# Designing a minibinder against a BLUF domain-containing protein

The target is a BLUF domain-containing protein from Halochromatium glycolicum.

Target sequence: MMIDLIALLYLSSAADSLTEGDLNDILQSSRTNNRQNGITGVLCSGGGHFIQVLEGPQREVLKSYLCILDDRRHKDCQLIGITPLRNRVFKDWAMGHVDVAPERMLERRKSLIDCLYDQHASNGPELIQIMQSLIQGSTR

Starting binder: MREESFEEFMEEARRILRKLKEEDKERVREAFSAGSFESIAKRAARLPKEGQKVILYYMYKKFQLQ

Predicted starting complex, target first:
């Protein structure tokens, strides 16, 4: 299960305003699926937008993301990056959750998109730092 | 996980590749030639959904088959 460990980072948005109940349903469903497939990760939410990370065996993570792309209920999925990992970043979380202020979410999403189109070389270590920053607390 | 699911995945990727516009086929080919996992993924992220699927199949094959 730990051989060929990868992380996949992507953005998405809700089609309509997200209720607290809808978010809880999304988290519960993700946690169930991830436990069954050996996937860990985190979902950041704010202002109707999401930043998500999936970590796990390459086969299961790629399959899960391909299912997400085929799911007509998902909107505006944007892959940011995929990187090999030596160790899980979110090892005890089938899907952790971080609530983010809407304006900070927009800043984070813009920075990730800008990074995607940056001329710099591959950013595996930078991607891992971004993932680690997603679970930092609400303070400085 | 099951062998049937893998073959369905591969077949779908081939169908998508054959139907892409030539400019998107070329971008897919260029991504396959990238030297690192991260570079392949970054190029895939810039493609439409269908092109991403083909690249993700390629990444799966590159790192799973001998």
């Amino acid at each position: 299960m730990m051989i060929d460990l990868i992380a996949l980072l992507y953005l998405s948005s809700a089609a309509d305003s997200l209720t607290e109940g809808d978010l809880n349903d999304i988290l519960q469903s993700s946690r169930t699926n991830n436990r069954q497939n050996g996937i860990t990760g985190v979902l950041c939410s704010g202002g109707g937008h999401f930043i998500q990370v999936l970590e796990g065996p390459q086969r299961e993570v790629l399959k899960s993301y391909l299912c997400i792309l085929d799911d007509r209920r998902h909107k505006d999925c944007q892959l940011i990056g995929i990187t090999p990992l030596r160790n899980r970043v979110f090892k005890d979380w089938a899907m952790g959750h971080v609530d983010v202020a809407p304006e900070r979410m927009l800043e984070r999403r813009k920075s990730l998109i800008d990074c995607l189109y940056d001329q710099h070389a591959s950013n595996g270590p930078e991607l891992i730092q971004i993932m680690q920053s997603l679970i930092q607390g609400s303070t400085r | 996980m099951r062998e049937e699911s893998f073959e369905e995945f591969m077949e779908e990727a081939r169908r998508i590749l054959r139907k892409l516009k030539e400019e998107d086929k070329e971008r897919v080919r260029e991504a396959f030639s990238a030297g690192s996992f991260e570079s392949i993924a970054k190029r895939a992220a810039r493609l439409p959904k269908e092109g991403q699927k083909v690249i993700l199949y390629y990444m799966y094959k590159k790192f799973q088959l001998q």

All structures and binding effects here are model predictions, so experiments might show something different.

1. The first candidate makes two substitutions, M1N and A41L. Binder M1 only grazes target R59, while A41, in helix 3, rests against target I82. With this pair, the predicted association seems to deteriorate, so the starting design stays. No reliable bound arrangement emerges, possibly because leucine needs more room than alanine leaves.

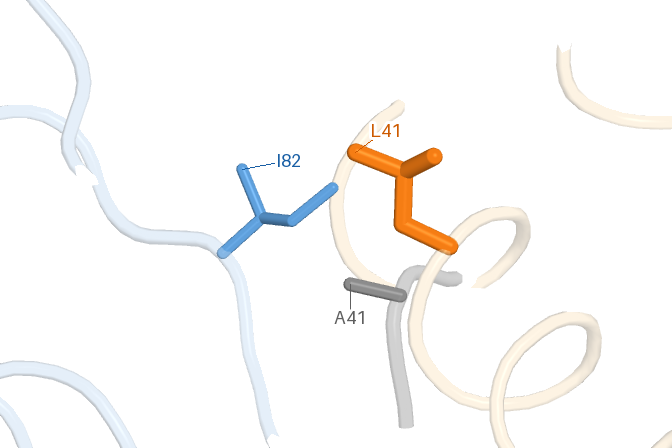
A41L beside target I82, with the old side chain in gray, the new one in orange and the target in blue. Throughout, dashed lines are the polar contacts of just the one model drawn; the text follows the consensus of the predictions, so the two can differ.

2. Next come R2W, S39H, R46M and K53E. Binder R2 hydrogen-bonds to target R59, R46 engages target L116 and Y117, and K53 forms a salt bridge with target D70; S39 has no steady partner. The computed outcome is no real change in binding, and nothing is kept. E53 faces a like charge, a cost that W2 may offset by settling on target L66.

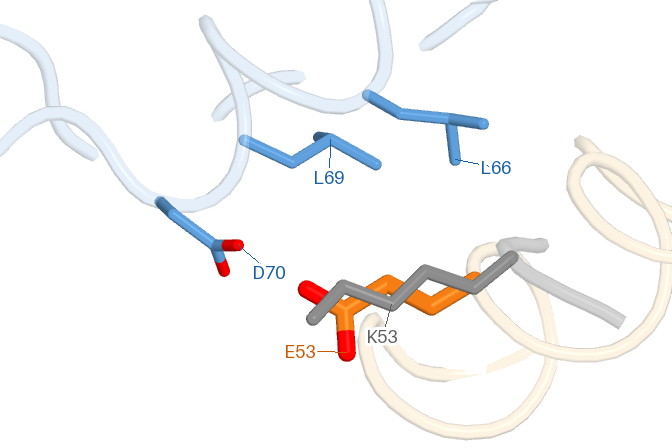
K53E with target L66, L69 and D70.

3. This candidate combines R27A, S39E, R43Y and Q64I. Only Q64, in helix 4, reaches the target, brushing its D4, Q58 and R59. Once these are in the sequence, affinity is predicted to be about unchanged, so they are dropped. I64 sits against target Q58 and R59, but binder K42 loses its contacts, perhaps cancelling the benefit.

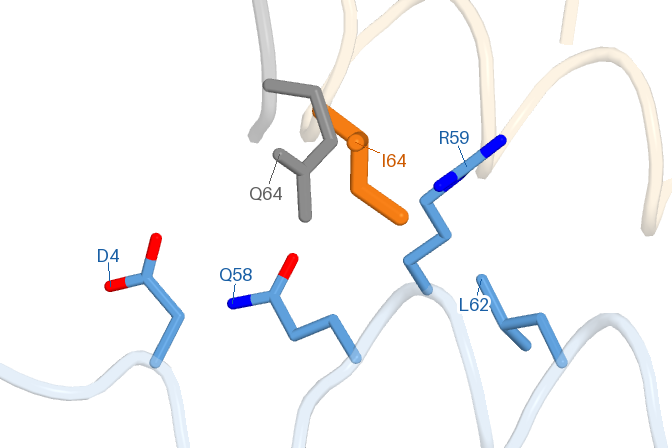
Q64I near target D4, Q58, R59 and L62.

4. E38Q is paired with K53E. Binder E38, in helix 3, hydrogen-bonds to target T83 and touches P84, while binder K53 pairs with target D70. Modelled association seems to weaken, and both are discarded. The binder cannot be placed with confidence. Since K53E is tolerated in candidate 2, E38Q is a suspect, though neither is tested alone.

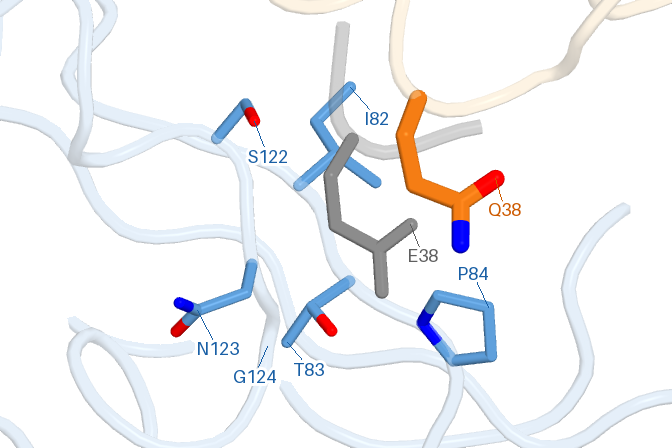
E38Q amid target residues including I82, T83 and P84.

5. F9M and F37I replace two aromatic rings. F9, in helix 1, touches target L66, and F37, in helix 3, covers target I6, I82 and P84. The outcome is a predicted gain in binding, making this the best design so far. M9 keeps target L66, I37 keeps target I82 and P84, and binder Y60 now reaches target K63. Slimmer hydrophobic side chains may let the helices seat better.

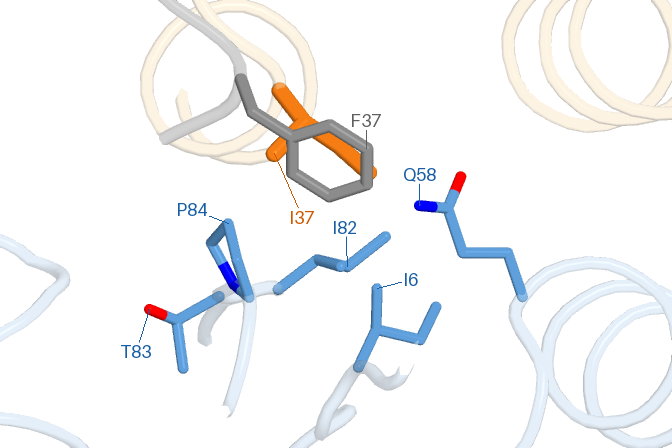
F37I with target I6, Q58, I82, T83 and P84.

6. F6R and M9R put charges into helix 1, where F6 lies against target R59 and K63, and M9 against target L66. Expected affinity is about the same, and neither is retained. Both arginines lack steady contacts, suggesting that these positions contribute little to the interface.

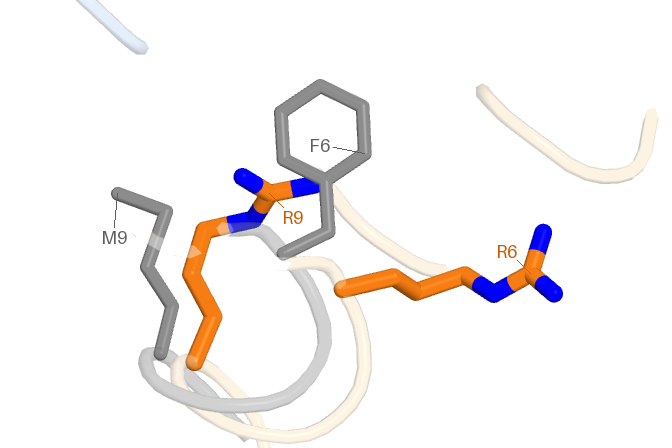
F6R and M9R, with the old binder overlaid on the new pose and no target residue near enough to draw.

7. R46D and L56M follow. Binder R46 hydrogen-bonds to the backbone of target L116 and touches Y117, while binder L56, in helix 4, meets target Y65 and L66. With these, predicted association seems to hold, and the best design so far stands. D46 hydrogen-bonds to target Y117 and M56 extends to target I82; the contacts do not explain why no gain follows.

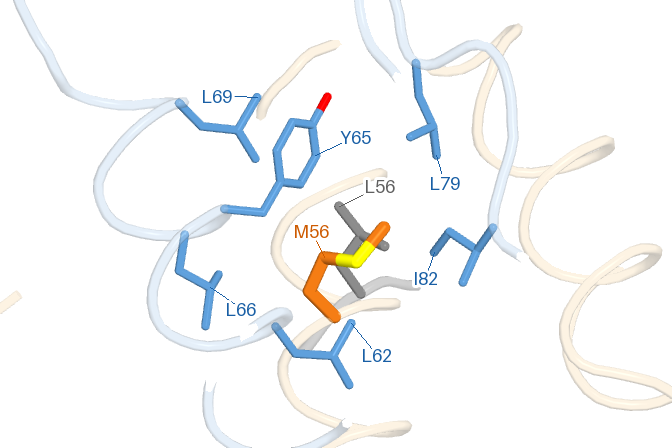
L56M among target residues including Y65, L66 and I82.

8. This candidate carries E3N, K42Y, L56V and Y60I. Binder E3 forms a salt bridge with target K63, and K42 engages target L116 and D118. In helix 4, L56 touches target Y65 and L66, and Y60 touches target R59, L62 and K63. The computed result is a gain in binding, and all four carry forward. V56 adds target L62 and I60 trades target R59 for L66, while N3 disengages and Y42 makes only glancing contact. The branched side chains may fit this hydrophobic face of the target helix well enough to outweigh the lost polar bonds.

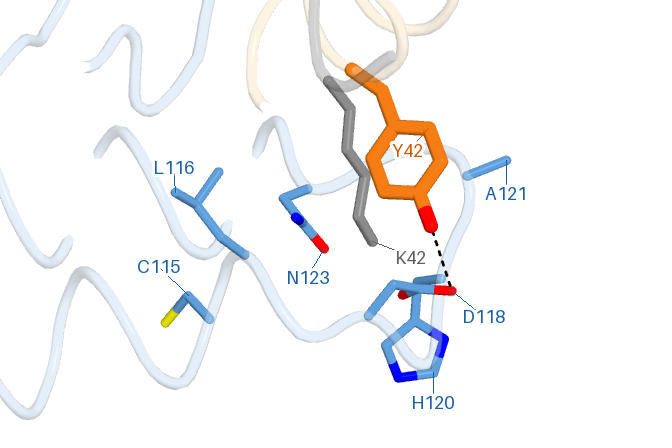
K42Y near target residues including L116, D118, H120 and A121.

9. Now come F6Q, S39T, K49Q and F63S. The first two positions currently lack steady partners; in helix 4, K49 leans on target L69 and F63 on target Q58. Once they are in, modelled affinity is essentially unchanged, and none is kept. Q49 hydrogen-bonds to the backbone of target L69, while S63 only skims the surface. Small gains and losses may balance.

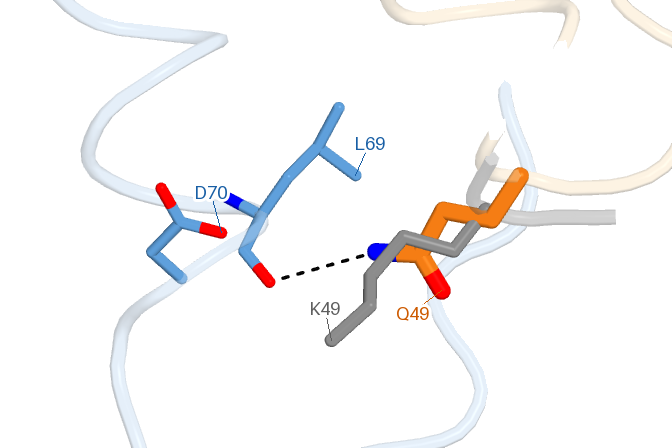
K49Q beside target L69 and D70.

10. A44H enlarges a helix 3 residue that grazes target L79, and I60A trims one that spans target L62, K63 and L66. With both, predicted association seems to deteriorate sharply, and the pair is rejected. There is no dependable bound structure to inspect. Lost hydrophobic contact at binder position 60 and crowding at 44 are both plausible causes.

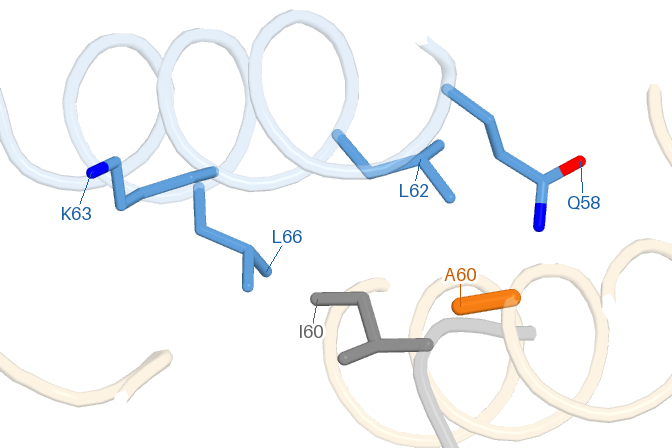
I60A with target Q58, L62, K63 and L66.

11. A44E changes the same alanine near target L79, and F63L replaces the ring against target Q58. The outcome is a large predicted loss of binding, so neither stays. L63 still meets target Q58 and adds R59, but binder E44 finds no partner, and binder I37 and E38 each lose a contact. Since serine is tolerated at 63, the likelier problem is a larger, charged residue at 44.

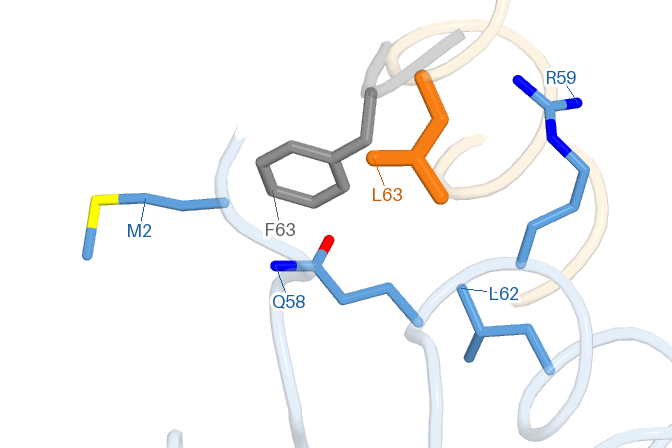
F63L near target M2, Q58, R59 and L62.

12. E38H, R46I, K53E and Y57F arrive together. In helix 3, E38 touches target T83, P84 and S122, and R46 touches target Y117. In helix 4, K53 bridges to target D70 and Y57 rests on target L66. With these in the sequence, computed affinity is much lower, and all are dropped. H38 makes hydrogen bonds and F57 keeps its contact, but I46 disengages and E53 confronts the negative charge of target D70. Repulsion may contribute, though candidate 2 shows that K53E is not always costly overall.

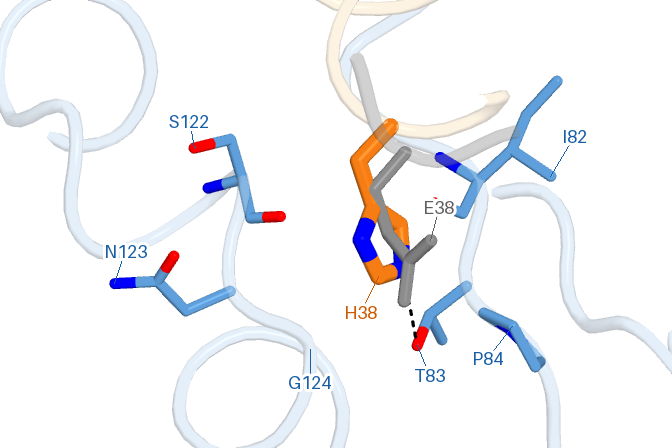
E38H with target residues including I82, T83, P84 and S122.

13. R2L, in the opening loop, and I40M, in helix 3, alter residues with no steady target contact. With them, modelled association seems to improve, giving a new best design so far. L2 lies against target K63, M40 stays off the interface, and binder K49 gains a salt bridge to target D70. Removing a positive charge near the target's lysine may help, or M40 may act indirectly.

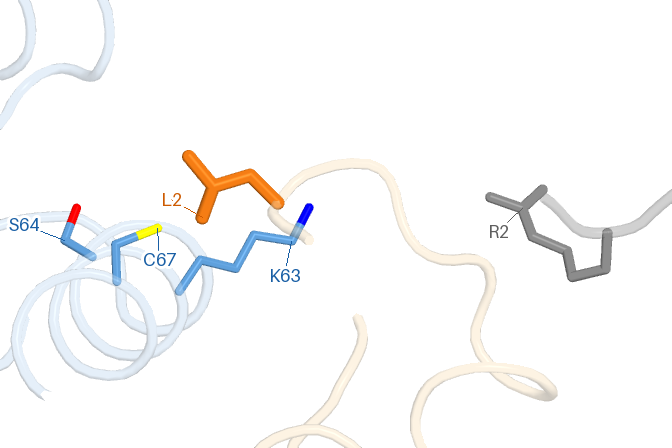
R2L near target K63, S64 and C67, with the old binder overlaid on the new pose.

14. L2V and A41F are next. Binder L2 touches target K63, and A41 sits on the target strand at G81 and I82. The predicted outcome is a large loss of binding, and both are discarded. V2 keeps its partner and F41 spreads over target L79, I80, G81 and L116, but binder K49 loses its salt bridge. As with leucine in candidate 1, bulk at 41 may wedge the surfaces apart.

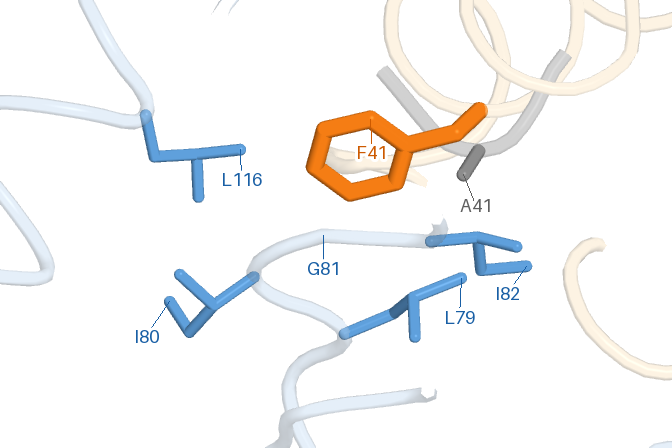
A41F with target L79, I80, G81, I82 and L116.

15. This candidate brings L2N, A41S, A45L and Q66L. Binder L2 meets target K63, A41 meets target G81 and I82, and A45 meets target L116; the terminal Q66 has no steady partner. Affinity is expected to stay about level, and nothing carries forward. The binder shifts, N2 lets go, and L45 only brushes target Q78. S41 keeps alanine's contacts and hydrogen-bonds to the backbone of target I82, suggesting that a small polar residue fits here.

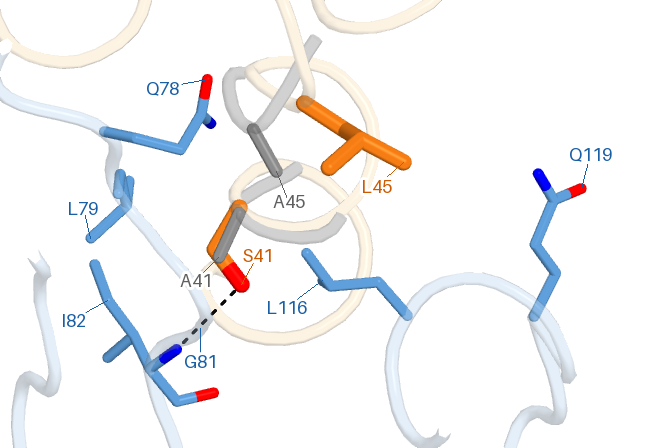
A41S and A45L near target residues including Q78, G81, I82 and L116.

16. E38Q removes a charge beside target P84, and I60T puts a hydroxyl where isoleucine touches target L62. With this pair, computed association seems to deteriorate greatly, and the best design so far stays. Both contacts survive, so they do not explain the drop. Threonine may be too polar for a leucine patch, and E38Q is again a suspect, as in candidate 4.

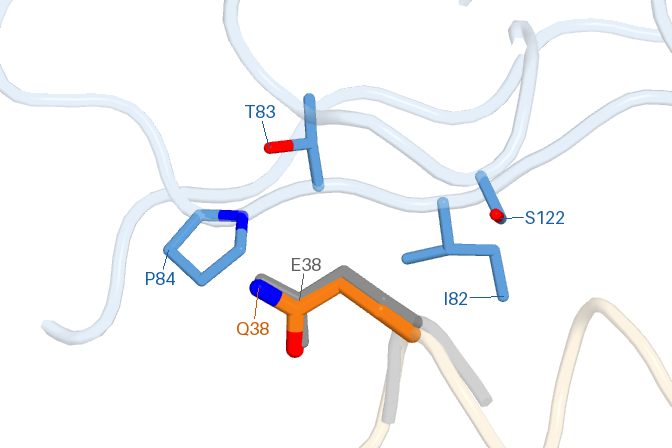
E38Q beside target I82, T83, P84 and S122.

17. Here the substitutions are M1S, A45S, R46F and Q64F. Binder M1 has no steady partner, A45 touches target L116, R46 touches target Y117, and Q64 grazes target R59. The outcome is a predicted gain in binding, and all four are kept. S45 adds hydrogen bonds with target Q78 and the L79 backbone, F46 covers target L116 and Y117, and F64 lies against target R59, while S1 stays free. A small hydroxyl suits an exposed strand backbone, and rings offer broad packing surfaces, so several changes may share the credit.

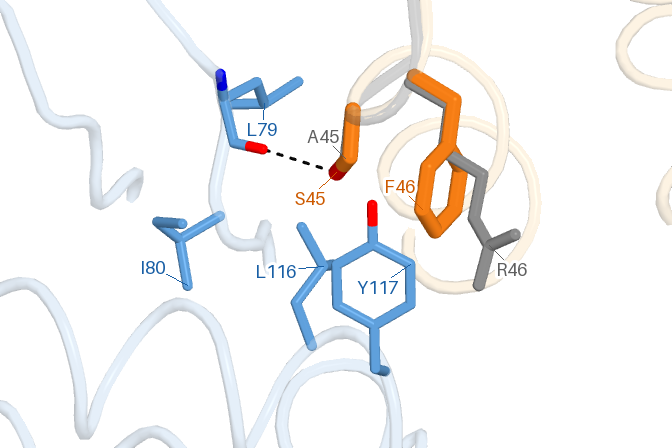
A45S and R46F with target L79, I80, L116 and Y117.

Candidate 17 is the best design overall and is predicted to bind far better than the start. It combines the substitutions from candidates 5, 8, 13 and 17.

Final binder: SLNESFEEMMEEARRILRKLKEEDKERVREAFSAGSIESMAYRASFLPKEGQKVIVYYMIKKFFLQ

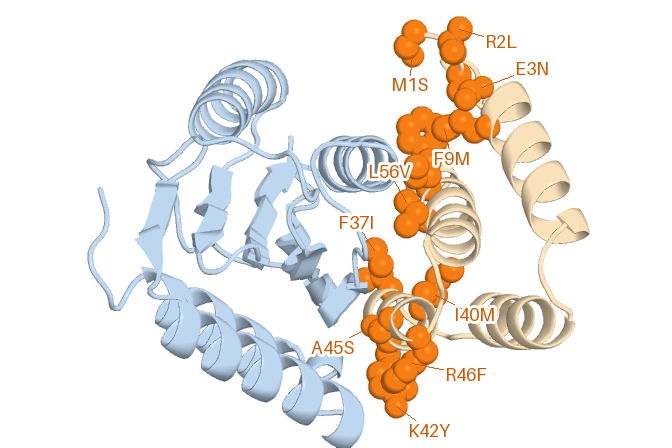
The whole final complex, with the target in pale blue, the binder in pale orange and side chains that differ from the start as orange spheres.

The predictions favor a binder that grips this target with helices 3 and 4. Along the target strand from Q78 to P84, helix 3 does best with a branched hydrophobic residue at 37, glutamate at 38, and small side chains at 41, 44 and 45. Aromatic residues at 42 and 46 cover the target's L116 region.

In helix 4, the favored design sets hydrophobic V56, Y57, M59 and I60 against the patch formed by target L62, Y65 and L66. Around them, binder Q52 hydrogen-bonds to target Y65, lysines at 49 and 53 pair with target D70, and phenylalanines at 63 and 64 meet target Q58 and R59, although 49 and 63 tolerate polar replacements.

The predictions argue against bulk at binder positions 41 and 44, a small or polar residue at 60, replacing E38 and, less consistently, a negative charge facing target D70. Because every candidate changes several residues at once, each of these preferences remains an inference.